Designing an antibody Fv against a bacterial DUF2442 protein

An aspartate in a loop, flanked by a lysine and a histidine, offers both its carboxylate and its backbone for hydrogen bonding. It belongs to our target, a bacterial DUF2442 domain-containing protein. All structures and binding effects here are computed; none is measured.

Target sequence: MNPRVISVEAIKDHTLKLSFENNETRLFDVSPFLEKGIFKELQDYNYFKRVSVAFGSVEWPHEQDFSNDTLYLLSTSLDS

Starting design: VH: QVQLVQSGAEVKKPGASVKVSCKASGYTLTDYSINWVRQAPGQGLEWIGVIDPEDDETWLDQKFKDRVTITVDKSTSTAYMELSSLRSEDTAVYYCARMNSILRKMSYWGQGTLVTVSS VL: EIVLTQSPATLSLSPGERATLSCRASESVRYEGITFLNWFQQKPGQPPKLLIHAASTLESGVPSRFSGSGSGTDFTLTISSLEPEDFAVYFCQQQPSPYGTFGGGTKVEIK

The two are predicted to dock like this:
Amino acid sequence: MNPRVISVEAIKDHTLKLSFENNETRLFDVSPFLEKGIFKELQDYNYFKRVSVAFGSVEWPHEQDFSNDTLYLLSTSLDS
Amino acid sequence: QVQLVQSGAEVKKPGASVKVSCKASGYTLTDYSINWVRQAPGQGLEWIGVIDPEDDETWLDQKFKDRVTITVDKSTSTAYMELSSLRSEDTAVYYCARMNSILRKMSYWGQGTLVTVSS
Amino acid sequence: EIVLTQSPATLSLSPGERATLSCRASESVRYEGITFLNWFQQKPGQPPKLLIHAASTLESGVPSRFSGSGSGTDFTLTISSLEPEDFAVYFCQQQPSPYGTFGGGTKVEIK
Repeated sequence: MNPRVISVEAIKDHTLKLSFENNETRLFDVSPFLEKGIFKELQDYNYFKRVSVAFGSVEWPHEQDFSNDTLYLLSTSLDS
Repeated sequence: QVQLVQSGAEVKKPGASVKVSCKASGYTLTDYSINWVRQAPGQGLEWIGVIDPEDDETWLDQKFKDRVTITVDKSTSTAYMELSSLRSEDTAVYYCARMNSILRKMSYWGQGTLVTVSS
Repeated sequence: EIVLTQSPATLSLSPGERATLSCRASESVRYEGITFLNWFQQKPGQPPKLLIHAASTLESGVPSRFSGSGSGTDFTLTISSLEPEDFAVYFCQQQPSPYGTFGGGTKVEIK
């Protein structure tokens, strides 16, 4: 079971900075998904930054979301 | 949807200059940096330089710094690389590539522009 | 300038075999908590395709038979079981500063 997301920050270049319950911080690149269906709306940075934590993962107001596994497995760890 | 479309092939004589264009579409040009990379026939990849279109700051490999100018035209969403004082060893395919500046990864590439330098 | 040395220059293998490609950096490629070591695949007549960033993070849509590992200055790309489409040239690339470089490449060819 991958750790749950406890906080999210939208940063430049369509990148999410994610904090996980196991004290990991990871960077997730959303850009590969921006051509797919409802994710096209995330291209607008003003909308992109409205991301929030939901159900151990993230979501946007118009119901775009990622699975917890996608966020954890496709993100890059920030070493401390 | 993200596309980088480069200008067509060029044939040049030694001592001339070439200016390769890279038109970006499907995203806002100033949100990402653009790298230039070349590849001589049958050879490996050689990094040339990068521009941050937000402030037009450039970084060029030392090998090229006296001969290369990298610019952007924000009104046409187009990046340019100009190489002067061409030599036969400059014969190569020239690529532009969009880079995520946080993760510093080049995910989207132009189709390449063949520049042939022959006497 | 950070020099990337790839070995071997050529790997001659059959489909189904495991490929192990090495990339050694002349100095650390780490900056602000990220290891800026990337892997590309290139087939003839095509631009390079990004496979892995940050040493080990697989790009979206890249098959799970590809994996990256390593830290410090020694890095490895592994293809667990070669498919026909995996016979190509592989480059490592670094950019912990605005300046980048590529390794010389490893050609994976059919035995």

Binder residues carry H: for the heavy chain or L: for the light; unprefixed residues are the target's. Numbering is sequential along each chain. The aspartate is Asp13. At the start, CDR-H3 runs past it toward Leu27 and Asp29, while the light chain meets Pro32, Thr76, Leu78 and Asp79.

Step 1. The variant combining H:Ser101Lys and H:Ile102Lys in CDR-H3 is predicted to be a far weaker binder than the starting design. Originally the serine hydrogen-bonds to Asp13 and the isoleucine rests against Ile11 and Lys12. The variant has no reliable placement on the target. Added positive charge near Lys12 may be unwelcome, but we cannot blame either change separately.

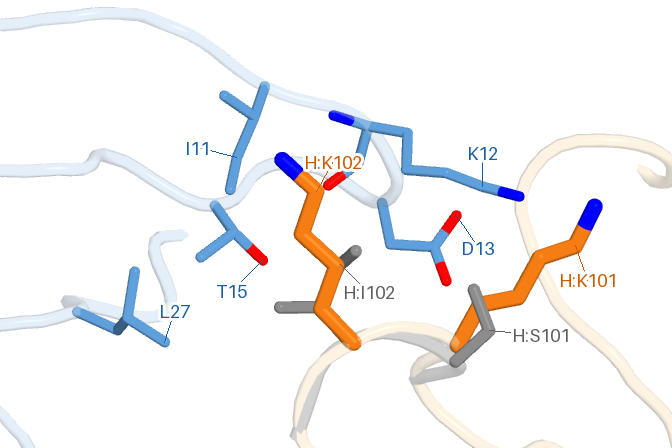
H:Ser101Lys and H:Ile102Lys laid onto the earlier pose near Ile11, Lys12 and Asp13, with old side chains gray, new ones orange and target residues blue. The close-ups each come from a single predicted structure, whose polar contacts are dashed; the text goes by what most predictions agree on, which may be fewer bonds.

Step 2. With H:Leu103Gly in place, the modelled engagement is much worse than at the start. This CDR-H3 leucine lies against Leu27 and Asp29; with glycine, the binding position becomes uncertain. Removing the side chain probably sacrifices hydrophobic contact and loosens the loop.

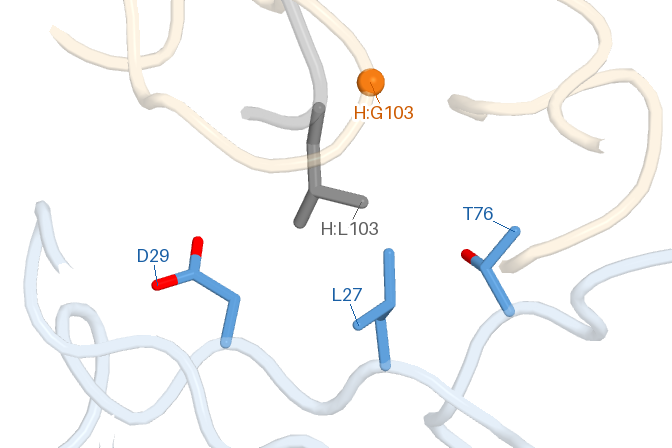
H:Leu103Gly laid onto the earlier pose, with Leu27, Asp29 and Thr76.

Step 3. There is reason to expect that H:Ile102Leu makes binding far weaker. Isoleucine fits against Ile11 and Lys12, whereas the leucine variant yields no trustworthy complex. These side chains are isomers, so shape may matter: isoleucine branches closer to the backbone.

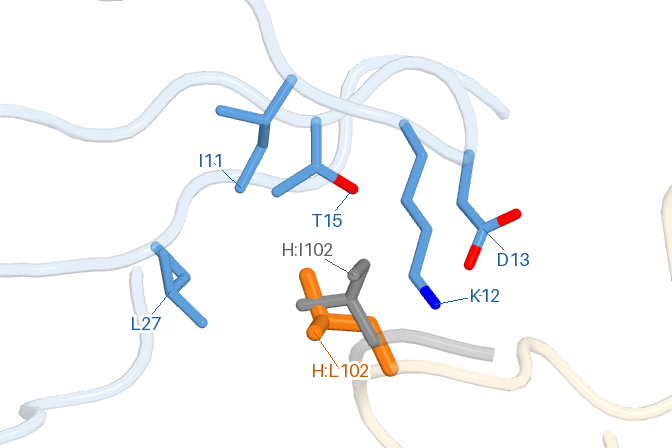
H:Ile102Leu with Ile11, Lys12, Asp13, Thr15 and Leu27.

Step 4. With H:Asp31Ser and H:Arg98Ser together, predicted affinity improves over the starting design. In CDR-H1, H:Asp31 only grazes Asp13, while its replacement hydrogen-bonds to it, plausibly exchanging repulsion for a useful interaction. At the base of CDR-H3, H:Arg98 brushes the target's Ser31, and H:Ser98 makes no lasting contact. Elsewhere, H:Tyr27 reaches Gln43, H:Glu54 forms a salt bridge with Lys12, and H:Val2 loses its backbone hydrogen bond to Glu35. Credit goes to the pair, and both changes are carried forward.

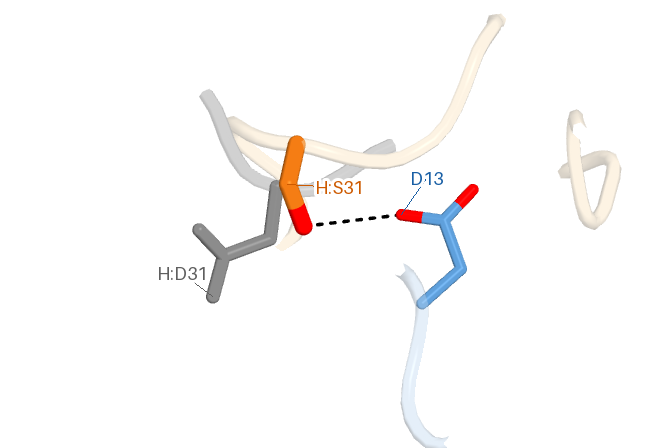
H:Asp31Ser beside Asp13.

Step 5. The H:Asn100Leu variant is computed to perform far worse than the best design so far. This CDR-H3 asparagine hydrogen-bonds to Thr15 and the Asp13 backbone; leucine merely leans on Asp13. Although the H:Ile102 backbone gains a hydrogen bond to Asp13, H:Tyr32 loses its hold on that residue and the H:Glu54 salt bridge breaks. The amide seems to organize a wider polar network.

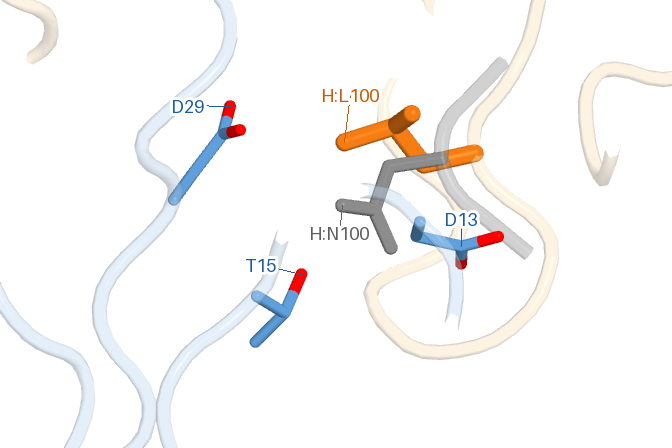
H:Asn100Leu with Asp13, Thr15 and Asp29.

Step 6. With H:Ile102Asp, the binder is expected to bind much less avidly than the best design so far. Aspartate still touches Ile11 but loses isoleucine's contact with Lys12, and no salt bridge results. A short, charged side chain appears poorly suited to this nonpolar contact.

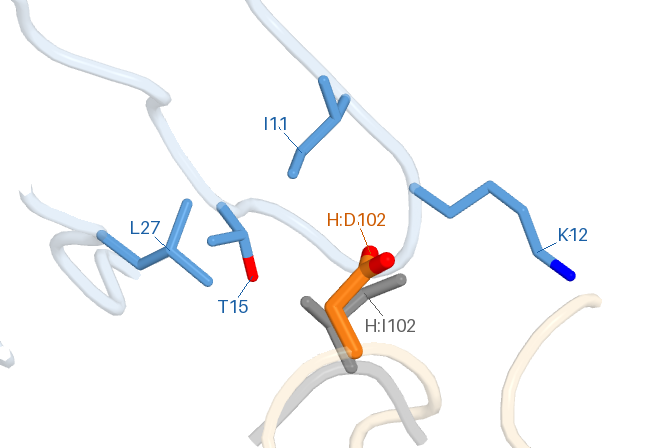
H:Ile102Asp with Ile11, Lys12, Thr15 and Leu27.

Step 7. The H:Ile102Leu variant, now built on the design from step 4, is a weaker predicted binder than that design. This time leucine keeps the contacts with Ile11 and Lys12 and adds Thr15. H:Leu103 reaches Thr76, while L:Thr57 loses its hydrogen bond there. The contacts do not clearly explain the decline, but both backgrounds favor isoleucine.

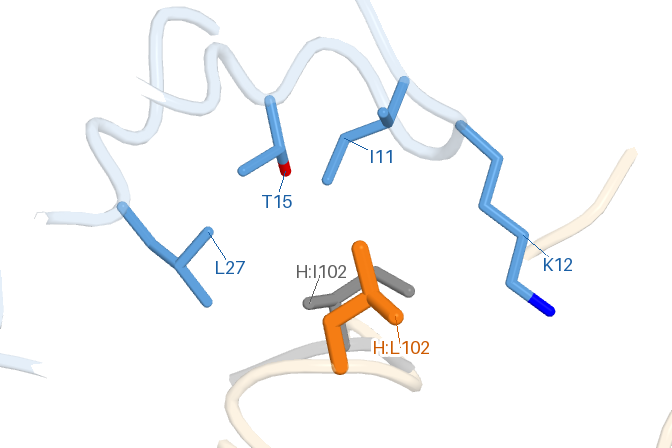
H:Ile102Leu with Ile11, Lys12, Thr15 and Leu27.

Step 8. With H:Ser107Lys in CDR-H3, modelled engagement is worse than for the best design so far. Serine just skims Asp29, and lysine finds no steady partner, leaving the loss unexplained. A nearby acid does not guarantee a salt bridge, and Asp29 already pairs with H:Lys105.

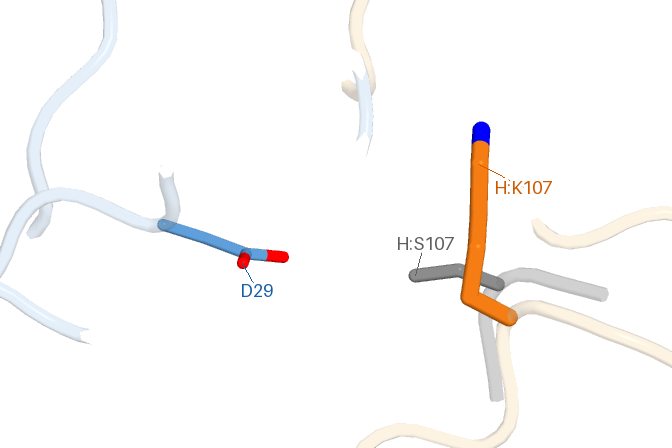
H:Ser107Lys near Asp29.

Step 9. We can expect H:Asn100Ala and H:Ser101Thr together to weaken binding relative to the best design so far. Alanine touches Asp13 but cannot supply asparagine's hydrogen bonds. Threonine keeps serine's bonds to Asp13 and also bonds to Lys12. The H:Ile102 backbone gains a hydrogen bond to Asp13, while H:Ser31 and H:Tyr32 lose theirs. The resemblance to step 5 suggests the missing amide matters, though the changes are not separated.

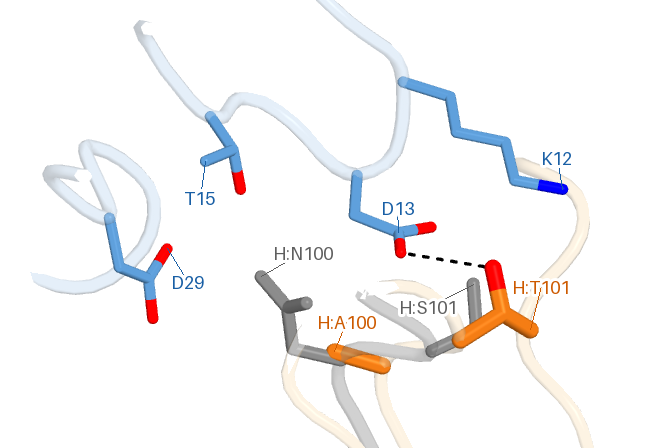
H:Asn100Ala and H:Ser101Thr with Lys12, Asp13, Thr15 and Asp29.

Step 10. In silico, L:Ser60Tyr improves affinity over the best design so far. This CDR-L2 serine touches only Pro32, whereas tyrosine extends across Pro32, Phe33 and Lys36. Its ring probably suits the nonpolar helical surface and the lysine's hydrocarbon stem. At Thr76, L:Thr57 gains packing and L:His53 loses a hydrogen bond. The tyrosine is carried forward.

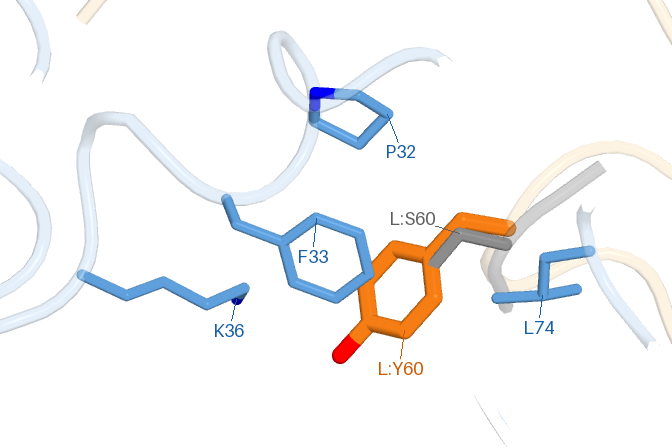
L:Ser60Tyr with Pro32, Phe33, Lys36 and Leu74.

Step 11. In the prediction, H:Ser101Ala performs about on par with the best design so far. Serine here hydrogen-bonds to Lys12 and Asp13; alanine retains only the backbone bond to Asp13. The hydroxyl therefore seems dispensable, perhaps because water serves those charged partners about as well. With no gain, serine stays.

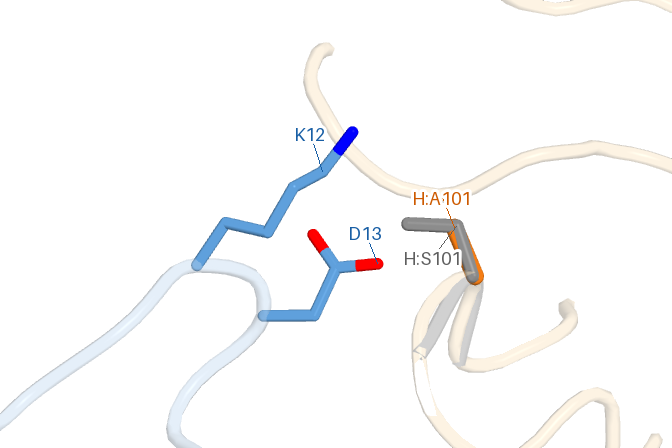
H:Ser101Ala with Lys12 and Asp13.

Step 12. With H:Ser98Val, the model suggests more avid binding than for the best design so far. Neither residue makes steady contact with the target, but H:Tyr27 gains a hydrogen bond to Glu35. Any benefit is presumably indirect: valine may support the base of CDR-H3 and the neighboring CDR-H1. Valine is carried forward.

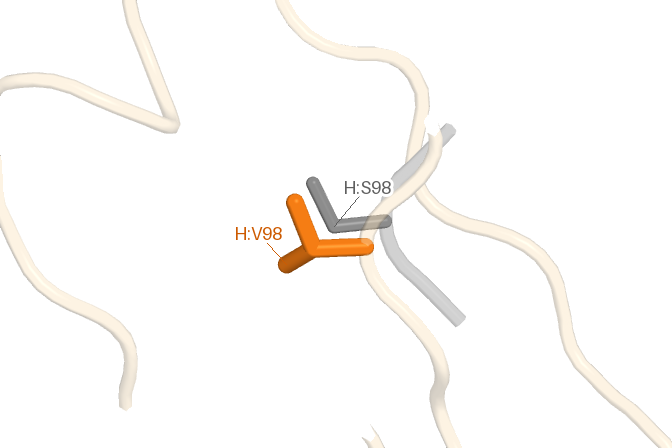
H:Ser98Val, with no target residue close enough to be drawn.

Step 13. The L:Glu32Pro variant, set against the best design so far, is a far weaker predicted binder. This CDR-L1 glutamate has only a glancing contact with Leu78, yet with proline the complex cannot be modelled with confidence. Proline restricts the backbone and may distort a loop in which L:Arg30 and L:Gly33 hold Asp79, and L:Ile34 meets Leu27 and Leu78.

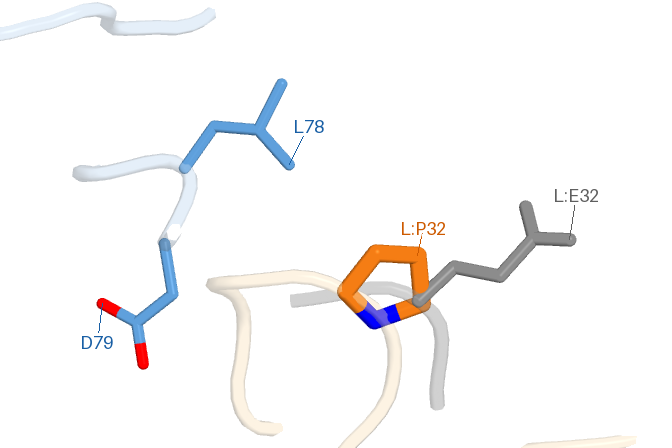
L:Glu32Pro laid onto the earlier pose, with Leu78 and Asp79.

Step 14. With H:Ser101Asp in place, the target is predicted to be engaged less well than by the best design so far. Aspartate keeps the backbone bond to Asp13 and forms a salt bridge with Lys12, but puts negative charge where serine's hydroxyl bonded to Asp13. H:Glu54 loses Lys12, and the hydrogen bonds from H:Ser31 to Asp13 and H:Tyr27 to Glu35 disappear, although H:Ile102 reaches Thr15. Since alanine is tolerated, charge is the likely problem.

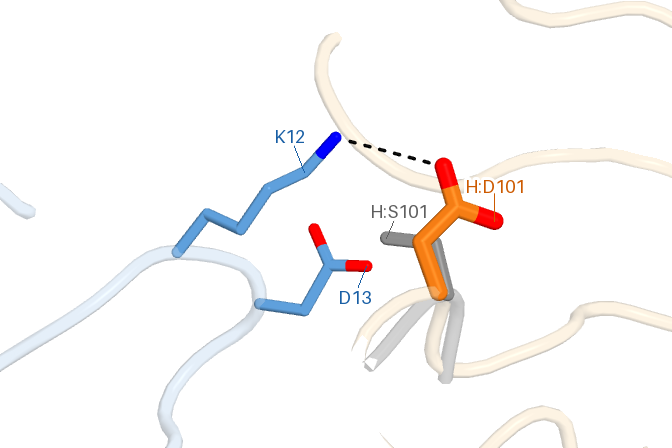
H:Ser101Asp with Lys12 and Asp13.

Step 15. There is reason to expect that L:Thr57Ser in CDR-L2 leaves binding about level with the best design so far. Serine preserves threonine's hydrogen bond to Thr76 but not its packing. L:His53 regains its bond to Thr76, while L:Ala54 loses contact there and H:Tyr108 loses its bond to the target's Ser31 backbone. These shifts may roughly cancel, and threonine stays.

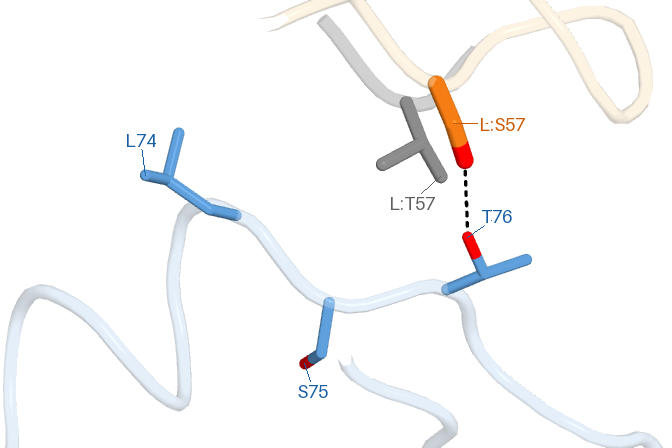
L:Thr57Ser with Leu74, Ser75 and Thr76.

The best design overall comes from step 12 and carries H:Asp31Ser, H:Arg98Val and L:Ser60Tyr. It is predicted to bind far better than the starting design, with a confidently modelled interface.

Final design: VH: QVQLVQSGAEVKKPGASVKVSCKASGYTLTSYSINWVRQAPGQGLEWIGVIDPEDDETWLDQKFKDRVTITVDKSTSTAYMELSSLRSEDTAVYYCAVMNSILRKMSYWGQGTLVTVSS VL: EIVLTQSPATLSLSPGERATLSCRASESVRYEGITFLNWFQQKPGQPPKLLIHAASTLEYGVPSRFSGSGSGTDFTLTISSLEPEDFAVYFCQQQPSPYGTFGGGTKVEIK

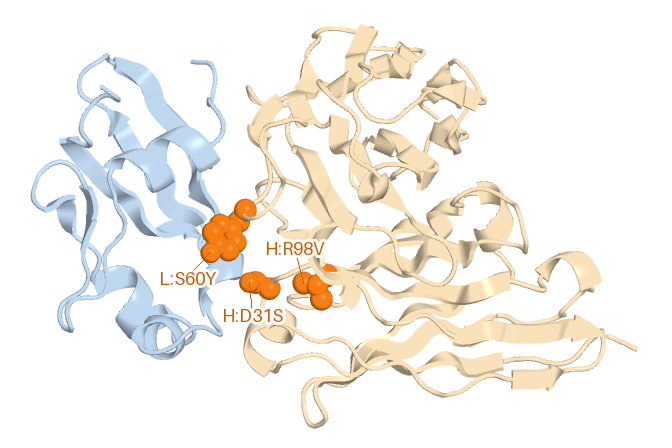
The final complex, with the target pale blue, the binder pale orange and side chains that differ from the start as orange spheres.

What does this target want? Around Asp13, the predictions favor neutral hydrogen-bonding partners: H:Asn100, H:Tyr32 and H:Ser31, the last tested only within a pair. They favor a small, uncharged residue at H:101, isoleucine at H:102 against Ile11 and Lys12, and leucine at H:103 against Leu27. An aromatic ring at L:60 covers Pro32, Phe33, Lys36 and Leu74. Either serine or threonine serves at L:57, and valine is preferred to serine at H:98.

The final model also pairs H:Glu54 with Lys12, H:Lys105 with Asp29 and L:Arg30 with Asp79, though those binder positions are untested. The predictions disfavor replacing H:Asn100 with a nonpolar residue, adding charge at H:101, H:102 or H:107, swapping H:Ile102 even for leucine, and placing glycine at H:103 or proline at L:32.